Reading an antibody interface on a universal stress protein

The target is a universal stress protein from Schaalia, or possibly one domain of it. The binding site runs from a helix with acidic and hydrophobic side chains, through a loop and a charged strand, to the end of another helix.

Target sequence: MSVVVSYYGNIESDAALSEAIAQASARNTSLLVVLDSNSSGSQQLNAEGDQPLSRDEVEDRLWDALRGVALDVDVRRPTAGASMAETVLRVAERSSAQLIVLGLRPGGFAGTHIGPTAAQILLDAPCPVVTTTTHLRRDK

The binder is an antibody Fv, starting as: VH: EVQLQQSGAELVKPGASVKLSCTASGFTFTRYSMHWVKQRPEKGLEWIGRILPFNGITKYDPKFQDKATITADTSSNTAYLQLSSLTSEDTAVYYCAGGRFDGLDYWGQGTTLTVSS VL: DIQMTQSPASLSASVGETVTITCRASGNLVDGVAWYQQKQGKSPQLLVYNTDELSDGVPSRFSGSGSGTQYSLKINSLQPEDFGSYYCQHSENGPWTFGGGTKLEIK

Predicted starting complex, target first:
Amino acid sequence: MSVVVSYYGNIESDAALSEAIAQASARNTSLLVVLDSNSSGSQQLNAEGDQPLSRDEVEDRLWDALRGVALDVDVRRPTAGASMAETVLRVAERSSAQLIVLGLRPGGFAGTHIGPTAAQILLDAPCPVVTTTTHLRRDK
Amino acid sequence: EVQLQQSGAELVKPGASVKLSCTASGFTFTRYSMHWVKQRPEKGLEWIGRILPFNGITKYDPKFQDKATITADTSSNTAYLQLSSLTSEDTAVYYCAGGRFDGLDYWGQGTTLTVSS
Amino acid sequence: DIQMTQSPASLSASVGETVTITCRASGNLVDGVAWYQQKQGKSPQLLVYNTDELSDGVPSRFSGSGSGTQYSLKINSLQPEDFGSYYCQHSENGPWTFGGGTKLEIK
Repeated sequence: MSVVVSYYGNIESDAALSEAIAQASARNTSLLVVLDSNSSGSQQLNAEGDQPLSRDEVEDRLWDALRGVALDVDVRRPTAGASMAETVLRVAERSSAQLIVLGLRPGGFAGTHIGPTAAQILLDAPCPVVTTTTHLRRDK
Repeated sequence: EVQLQQSGAELVKPGASVKLSCTASGFTFTRYSMHWVKQRPEKGLEWIGRILPFNGITKYDPKFQDKATITADTSSNTAYLQLSSLTSEDTAVYYCAGGRFDGLDYWGQGTTLTVSS
Repeated sequence: DIQMTQSPASLSASVGETVTITCRASGNLVDGVAWYQQKQGKSPQLLVYNTDELSDGVPSRFSGSGSGTQYSLKINSLQPEDFGSYYCQHSENGPWTFGGGTKLEIK
């Protein structure tokens, strides 16, 4: 039994990771992180602000976020040719996941954006899905 | 430069216990999982278990659940493997290894354990 | 638990040949596999992780491939320093599991 979270090393998946940690702790279960450390998918920029995070930087960001977390944690990655959505769904089924947690990008004027990966997971999940956002209020 | 330095060879009697050590340097100890691997003479590699040093949580192969106890001390960057109720089947080389997610990147030099009466 | 069946158990080949070592998983893997080389008297060394990614410093004559239940390590243009033992490994759905190993000997 597990809580499964997708992680990309971006602000949205940082929020998802925090929620997944809270959920796994409350359920007294393990955490499975499905990691896409491919820098082209990250959208998070390095400290200089000029390039996406490297694979190593995404991985370091994940481990830094897990510091002090009192959970059994395992990390999975897509194999060559597998999508993140396929991997998350297979991991959730194989681990009898209680929950999948996804981070969604904030929508601008039209609301929260649901990309193809999130859409596939939401439609095909074998268990409940919780979504998180990094809410950006339009004001004011 | 990354190093995993293991403790020296051990010669012990059946029924005893032994505690092997593996001290890490050159990387952030809490960013790696620490693993122990057994290799008997002319046999393959057997995974014993691993510890997450940042929280002390362990996982074991069921075959070793009652044989092995893995601990870590983050103040000394050292992982330990304790083996109990030793028999001749415990005679092997024991490796520590450090990995992040999908491979064991760094390996210690191995510790030879001989269980003999 | 997903078991890894590695074949062949031993293999003899000449310098310059191309060899392939295979691992079959008892169930489909979501993760990839890793491959290790162990030269006689030495610790194992990581060659390939995530199925097809070479570890730093590994010569490009090594390559990994596979998906699902079938995985391979290929060594092109075998060199004298390549003989030793090779192991596949996965970490999915339970304990980390090594294949039984392949001893590569030079003819």

Numbering is sequential along each chain. Binder residues are marked VH or VL, and unmarked residues belong to the target. All structures and effects described here are computational predictions of the interface, not measurements. Each mutant is compared with the working design, the best so far, initially the starting Fv.

1. Q: What does VH p.Gly99Lys / VL p.Asp31Glu do? A: It ranks better and becomes the working design. In CDR-H3, VH Gly99 has no lasting contact, whereas lysine forms a salt bridge with Asp74, despite lying near the positive Arg76. In CDR-L1, the longer VL Glu31 keeps the bridge to Arg76 and also meets Arg94. Matching the strand's charges plausibly helps, though the pose shifts and neither substitution is tested alone.

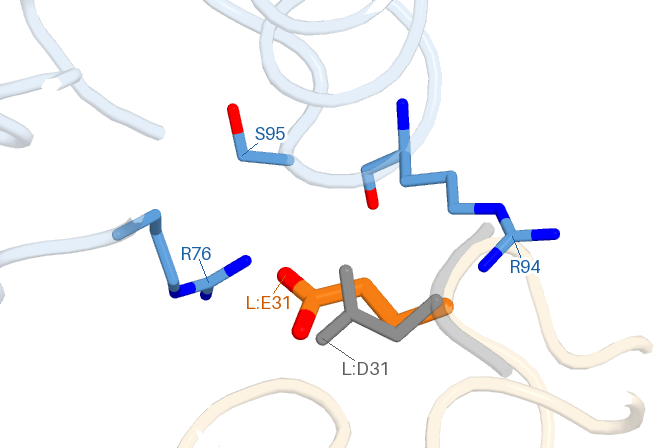
VL p.Asp31Glu near Arg76, Arg94 and Ser95, with the old binder laid onto the new pose; old side chains are gray, new ones orange and target residues blue. Each close-up shows one of several predicted models, with close polar atoms joined by dashes; the description keeps to bonds found in a majority of the models.

2. Q: How does VH p.Ile57Lys / VH p.Lys99Arg compare? A: The predicted effect is negative. In CDR-H2, VH Ile57 rests against Ala70 and Leu71; lysine trades Ala70 for Asp72 without forming a salt bridge. VH Arg99 keeps the bridge to Asp74. The pose moves, and VL contacts with Thr79 disappear. The hydrophobic loop may prefer isoleucine, but either substitution could be responsible.

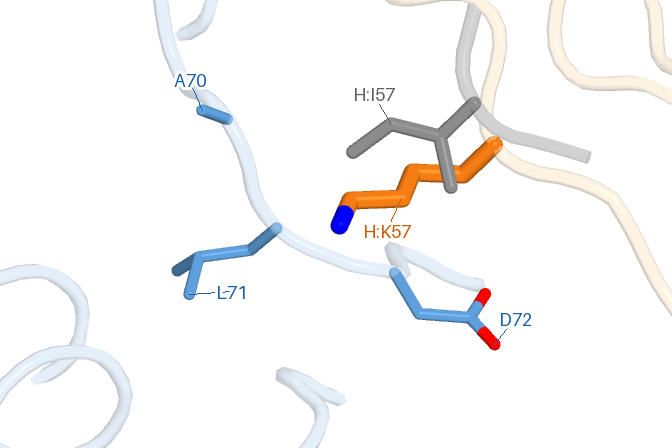
VH p.Ile57Lys beside Ala70, Leu71 and Asp72.

3. Q: What follows from VH p.Leu52Ala / VH p.Phe54His? A: The pair is expected to hurt badly. Alanine cannot reach Asp72 as VH Leu52 does. VH Phe54 lies against Trp63, Leu66 and Val73, while the smaller, more polar histidine retains only Trp63. CDR-H2 probably needs nonpolar bulk to cover this surface.

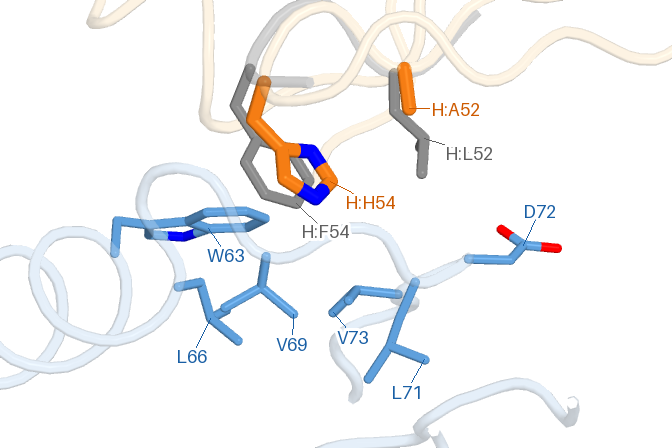
VH p.Leu52Ala / VH p.Phe54His with Trp63, Leu66, Asp72 and Val73.

4. Q: What about VH p.Leu52Pro / VL p.Asn50Arg? A: This mutant ranks far worse. Proline gives up the Asp72 contact and may distort CDR-H2. In CDR-L2, VL Asn50 only grazes Arg94; arginine hydrogen-bonds to the Arg77 backbone but brings positive charge close to Arg76. Repulsion could add to the cost, and VL Glu31 also loses touch with Arg94.

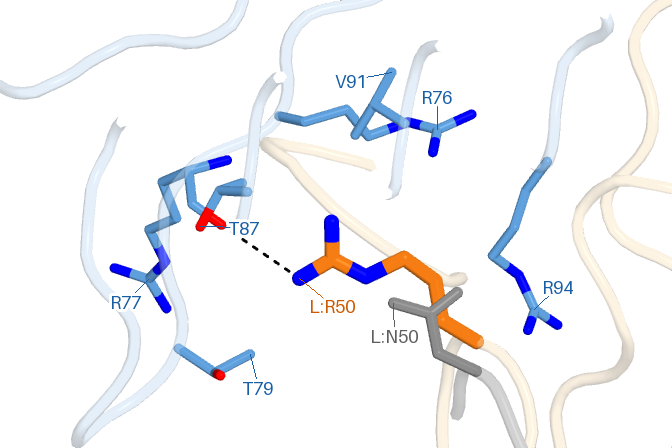
VL p.Asn50Arg near Arg76, Arg77 and Arg94.

5. Q: Where does VH p.Phe54Leu / VH p.Phe101Ser lead? A: It is predicted to destabilize the complex greatly. VH Leu54 contacts Leu66 and Arg67 but leaves Trp63 and Val73. In CDR-H3, VH Phe101 spans Leu35, Val75, Arg76 and Arg77, whereas serine merely brushes Glu59 and Arg77. The pose shifts, and the lost aromatic surface is a likely cause.

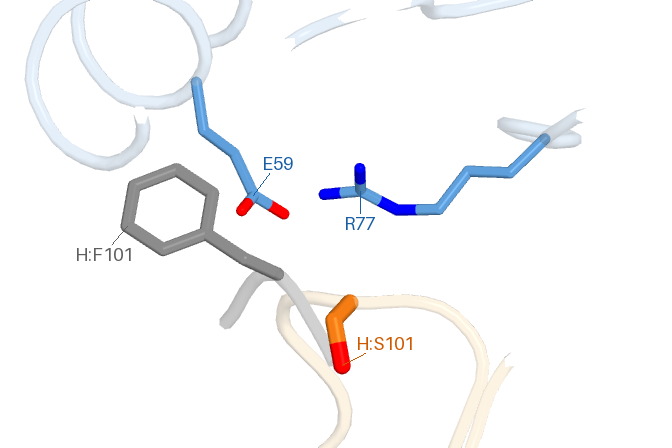
VH p.Phe101Ser with Glu59 and Arg77, the old binder laid onto the new pose.

6. Q: How does VH p.Phe54Tyr / VH p.Phe101Trp fare? A: The predicted effect is strongly negative. VH Tyr54 keeps Trp63 and Val73, loses Leu66 and adds a hydrogen bond to the Leu71 backbone. VH Trp101 keeps Leu35, Val75 and Arg77, exchanging Arg76 for Glu59. These modest changes do not explain so large a drop; the bigger rings may fit less well.

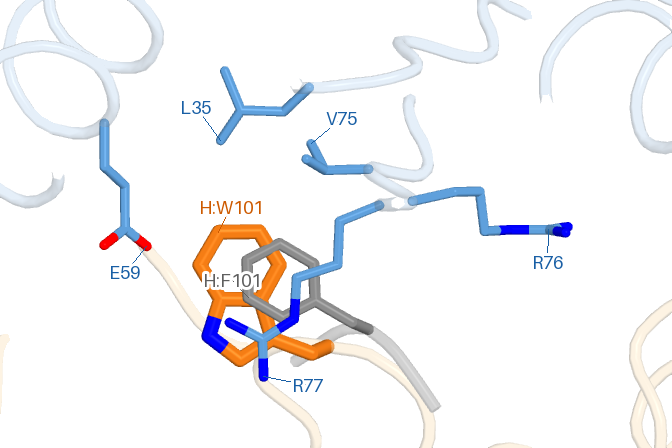
VH p.Phe101Trp among Leu35, Glu59, Val75, Arg76 and Arg77.

7. Q: What happens with VH p.Asn55Val / VL p.Glu31Asn? A: It ranks much worse, and no reliable binding arrangement emerges, so its contacts are unknown. In the working design, VH Asn55 of CDR-H2 hydrogen-bonds to the backbone of Val69 and Leu71, and VL Glu31 pairs with Arg76. Valine's side chain cannot hydrogen-bond and asparagine has no charge, so both anchors are presumably lost.

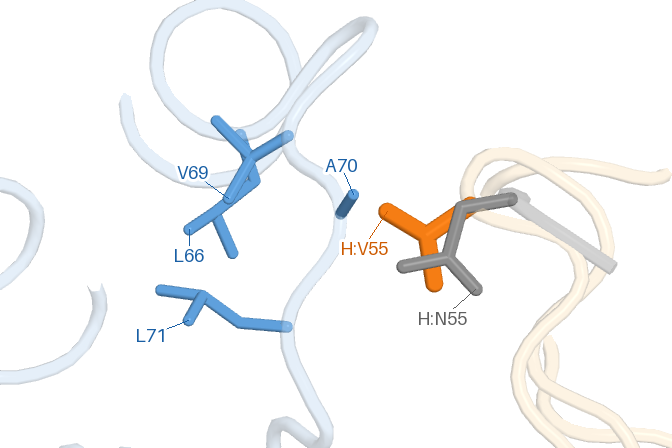
VH p.Asn55Val with Leu66, Val69, Ala70 and Leu71.

8. Q: What comes of VH p.Phe101Leu / VL p.Glu31Pro? A: These substitutions are expected to hurt. Although hydrophobic, VH Leu101 only skims Arg77 and leaves the rest of the phenylalanine's patch. VL Pro31 still meets Arg94 but cannot form the bridge to Arg76. The pose shifts, and both losses may contribute.

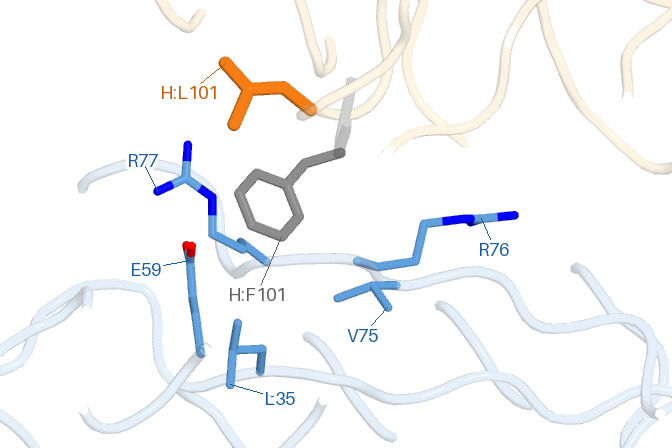
VH p.Phe101Leu with Leu35, Val75, Arg76 and Arg77.

9. Q: How does VH p.Arg31His / VH p.Asp102Tyr compare? A: It is predicted to stabilize the complex, and both substitutions are carried forward. In CDR-H1, VH His31 gives up arginine's salt bridges to Glu59 and Asp60 but lies against both, and against Trp63. In CDR-H3, VH Tyr102 replaces a bridge to Arg77 with a hydrogen bond to its backbone and contact with Arg76 and Thr79. VH Arg100 also gains a bridge to Asp56. Close-fitting rings may outweigh the lost charge pairs.

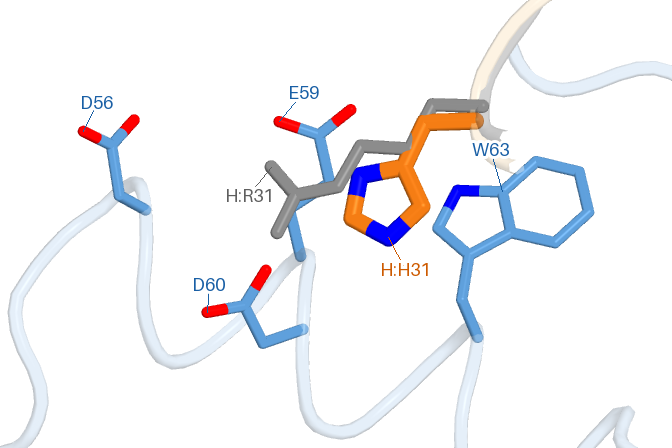
VH p.Arg31His beside Glu59, Asp60 and Trp63.

10. Q: What does VH p.Arg100His / VL p.Val30Lys bring? A: The predicted effect is positive, making this the working design. In CDR-H3, VH His100 sits against Glu59 and hydrogen-bonds to it, replacing salt bridges to Asp56 and Glu59. In CDR-L1, VL Lys30 preserves valine's contact and backbone hydrogen bond with Arg94, and its long side chain adds a hydrogen bond to Ser96. VL Tyr49 regains contact with Thr79. Any of these changes could account for the gain.

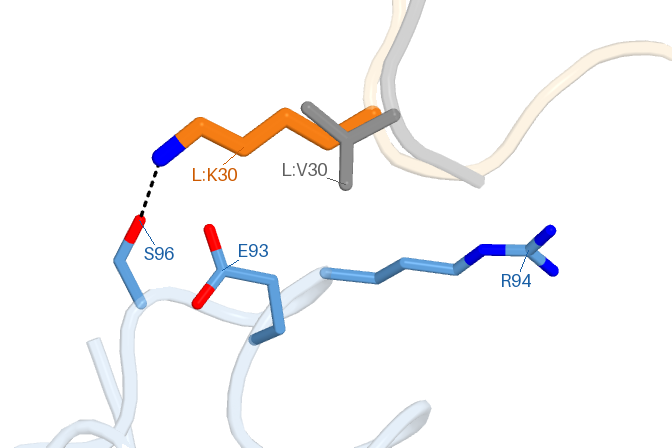
VL p.Val30Lys near Glu93, Arg94 and Ser96.

11. Q: What is the effect of VH p.Tyr102Pro / VL p.Glu31Ser? A: The mutant ranks far worse. VH Pro102 keeps none of tyrosine's contacts with Arg76, Arg77 and Thr79. The short, neutral VL Ser31 loses the bridge to Arg76 and hardly reaches Arg94. Arg76 is thus released by both chains, which probably matters.

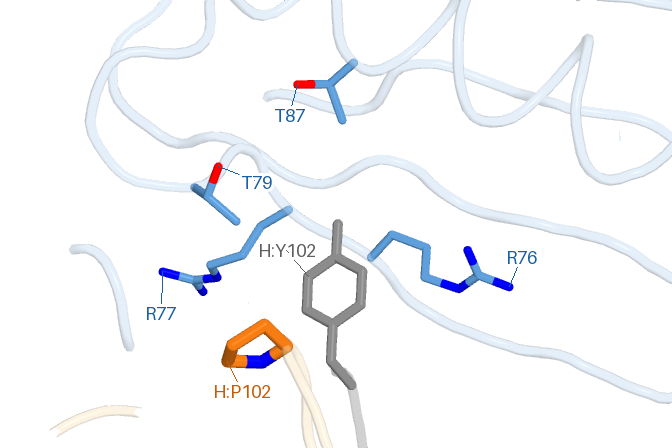
VH p.Tyr102Pro with Arg76, Arg77 and Thr79.

12. Q: How does VH p.Asn55Val / VL p.Tyr49Asn fare? A: It is expected to hurt considerably. VH Val55 makes only glancing contacts where asparagine bonds to the backbone of Val69 and Leu71. In the framework, VL Asn49 loses tyrosine's contact with Thr79. The pose shifts, and VH Leu52 and VH Phe54 leave Asp72 and Leu66 respectively, suggesting that the asparagine helps position CDR-H2.

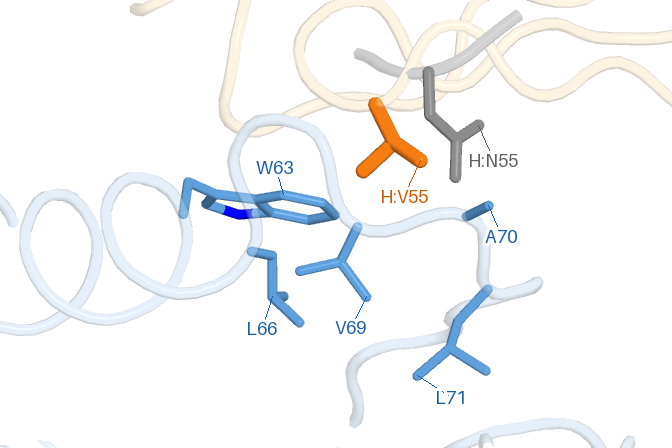
VH p.Asn55Val with Trp63, Leu66, Val69 and Leu71.

13. Q: What about VH p.Phe101Asp / VL p.Lys30Asp? A: The predicted effect is large and negative. VH Asp101 gains a salt bridge to Arg77 but abandons Leu35, Glu59, Val75 and Arg76. VL Asp30 still touches Arg94, without the hydrogen bonds to it and Ser96, and VL Glu53 lets go of Thr79. The new charge pair apparently cannot offset these losses.

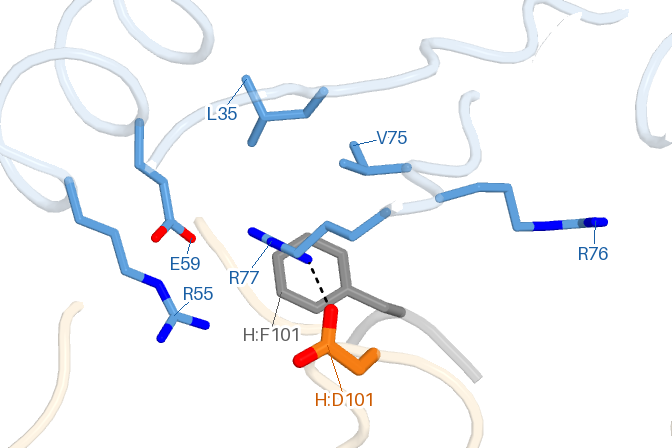
VH p.Phe101Asp among Leu35, Glu59, Val75, Arg76 and Arg77.

14. Q: What follows from VH p.Asn55Gln / VH p.Phe101Asn? A: The pair is predicted to destabilize the complex severely. The longer VH Gln55 bonds to the backbone of Val69 but no longer to Leu71, and its neighbours lose Asp72 and Leu66. VH Asn101 hydrogen-bonds to the Arg77 backbone but leaves Leu35 and Val75 behind. Side-chain length may matter at the first position, and nonpolar area at the second.

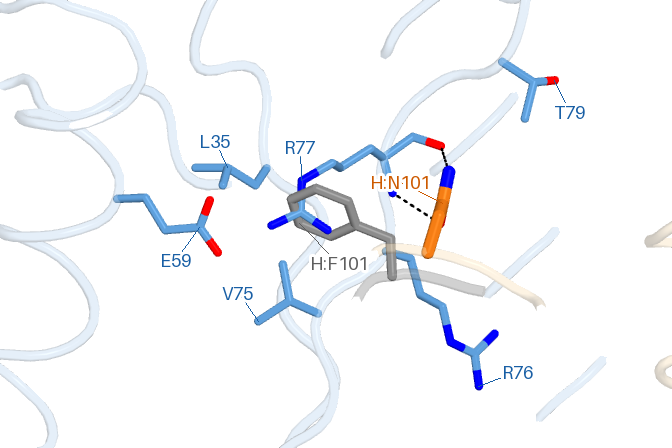
VH p.Phe101Asn with Leu35, Val75 and Arg77.

15. Q: Where does VH p.Leu52Tyr / VH p.Asn55Leu lead? A: It ranks much worse, and the prediction cannot place the antibody with any certainty. Tyrosine may crowd the space that VH Leu52 occupies beside Asp72, while leucine lacks the amide with which VH Asn55 holds the loop backbone. Both explanations rest on chemistry alone.

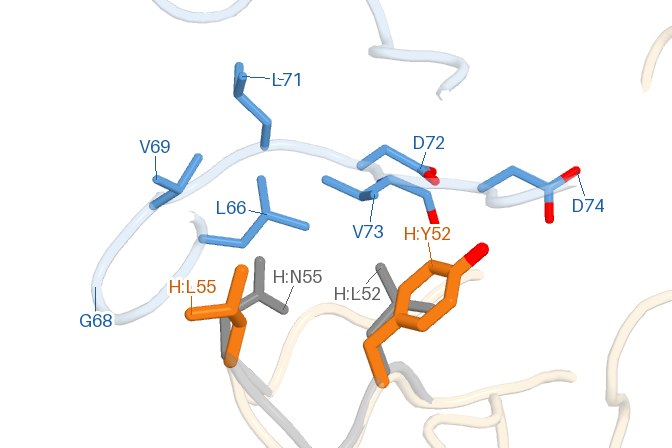
VH p.Leu52Tyr / VH p.Asn55Leu laid onto the working design's pose, with Val69, Leu71 and Asp72.

The best design is mutant 10, which carries VH p.Arg31His / VH p.Gly99Lys / VH p.Arg100His / VH p.Asp102Tyr / VL p.Val30Lys / VL p.Asp31Glu. It ranks far better than the start, and its interface is predicted with confidence.

Final sequence: VH: EVQLQQSGAELVKPGASVKLSCTASGFTFTHYSMHWVKQRPEKGLEWIGRILPFNGITKYDPKFQDKATITADTSSNTAYLQLSSLTSEDTAVYYCAGKHFYGLDYWGQGTTLTVSS VL: DIQMTQSPASLSASVGETVTITCRASGNLKEGVAWYQQKQGKSPQLLVYNTDELSDGVPSRFSGSGSGTQYSLKINSLQPEDFGSYYCQHSENGPWTFGGGTKLEIK

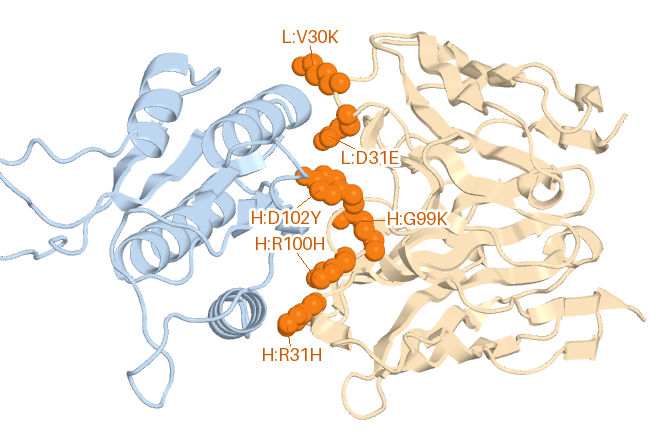
The whole final complex, with the target pale blue, the binder pale orange and side chains that differ from the start as orange spheres.

What does this target want from a binder? Substitutions come in pairs throughout, so individual preferences are inferred. The predictions favor phenylalanine at VH 54, against Trp63, Leu66 and Val73, and at VH 101, across Leu35, Val75 and the strand's arginines. Along the loop they favor VH Asn55 bonding to the backbone, flanked by the nonpolar VH Leu52 and VH Ile57.

The strand appears to suit complementary charges: VH Arg50 and VH Lys59 for Asp72, VH Lys99 for Asp74, and VL Glu31 for Arg76. Elsewhere, rings and hydrogen bonds can stand in for salt bridges, with histidines at VH 31 and VH 100 on the acidic helix and tyrosine at VH 102 by Arg76 and Thr79. VL Tyr49 and VL Glu53 also hold Thr79, while VL Lys30 reaches Ser96.

The predictions argue against shrinking or enlarging either phenylalanine, replacing VH Leu52 or VH Asn55, removing the negative charge at VL 31, and placing arginine at VL 50 beside Arg76.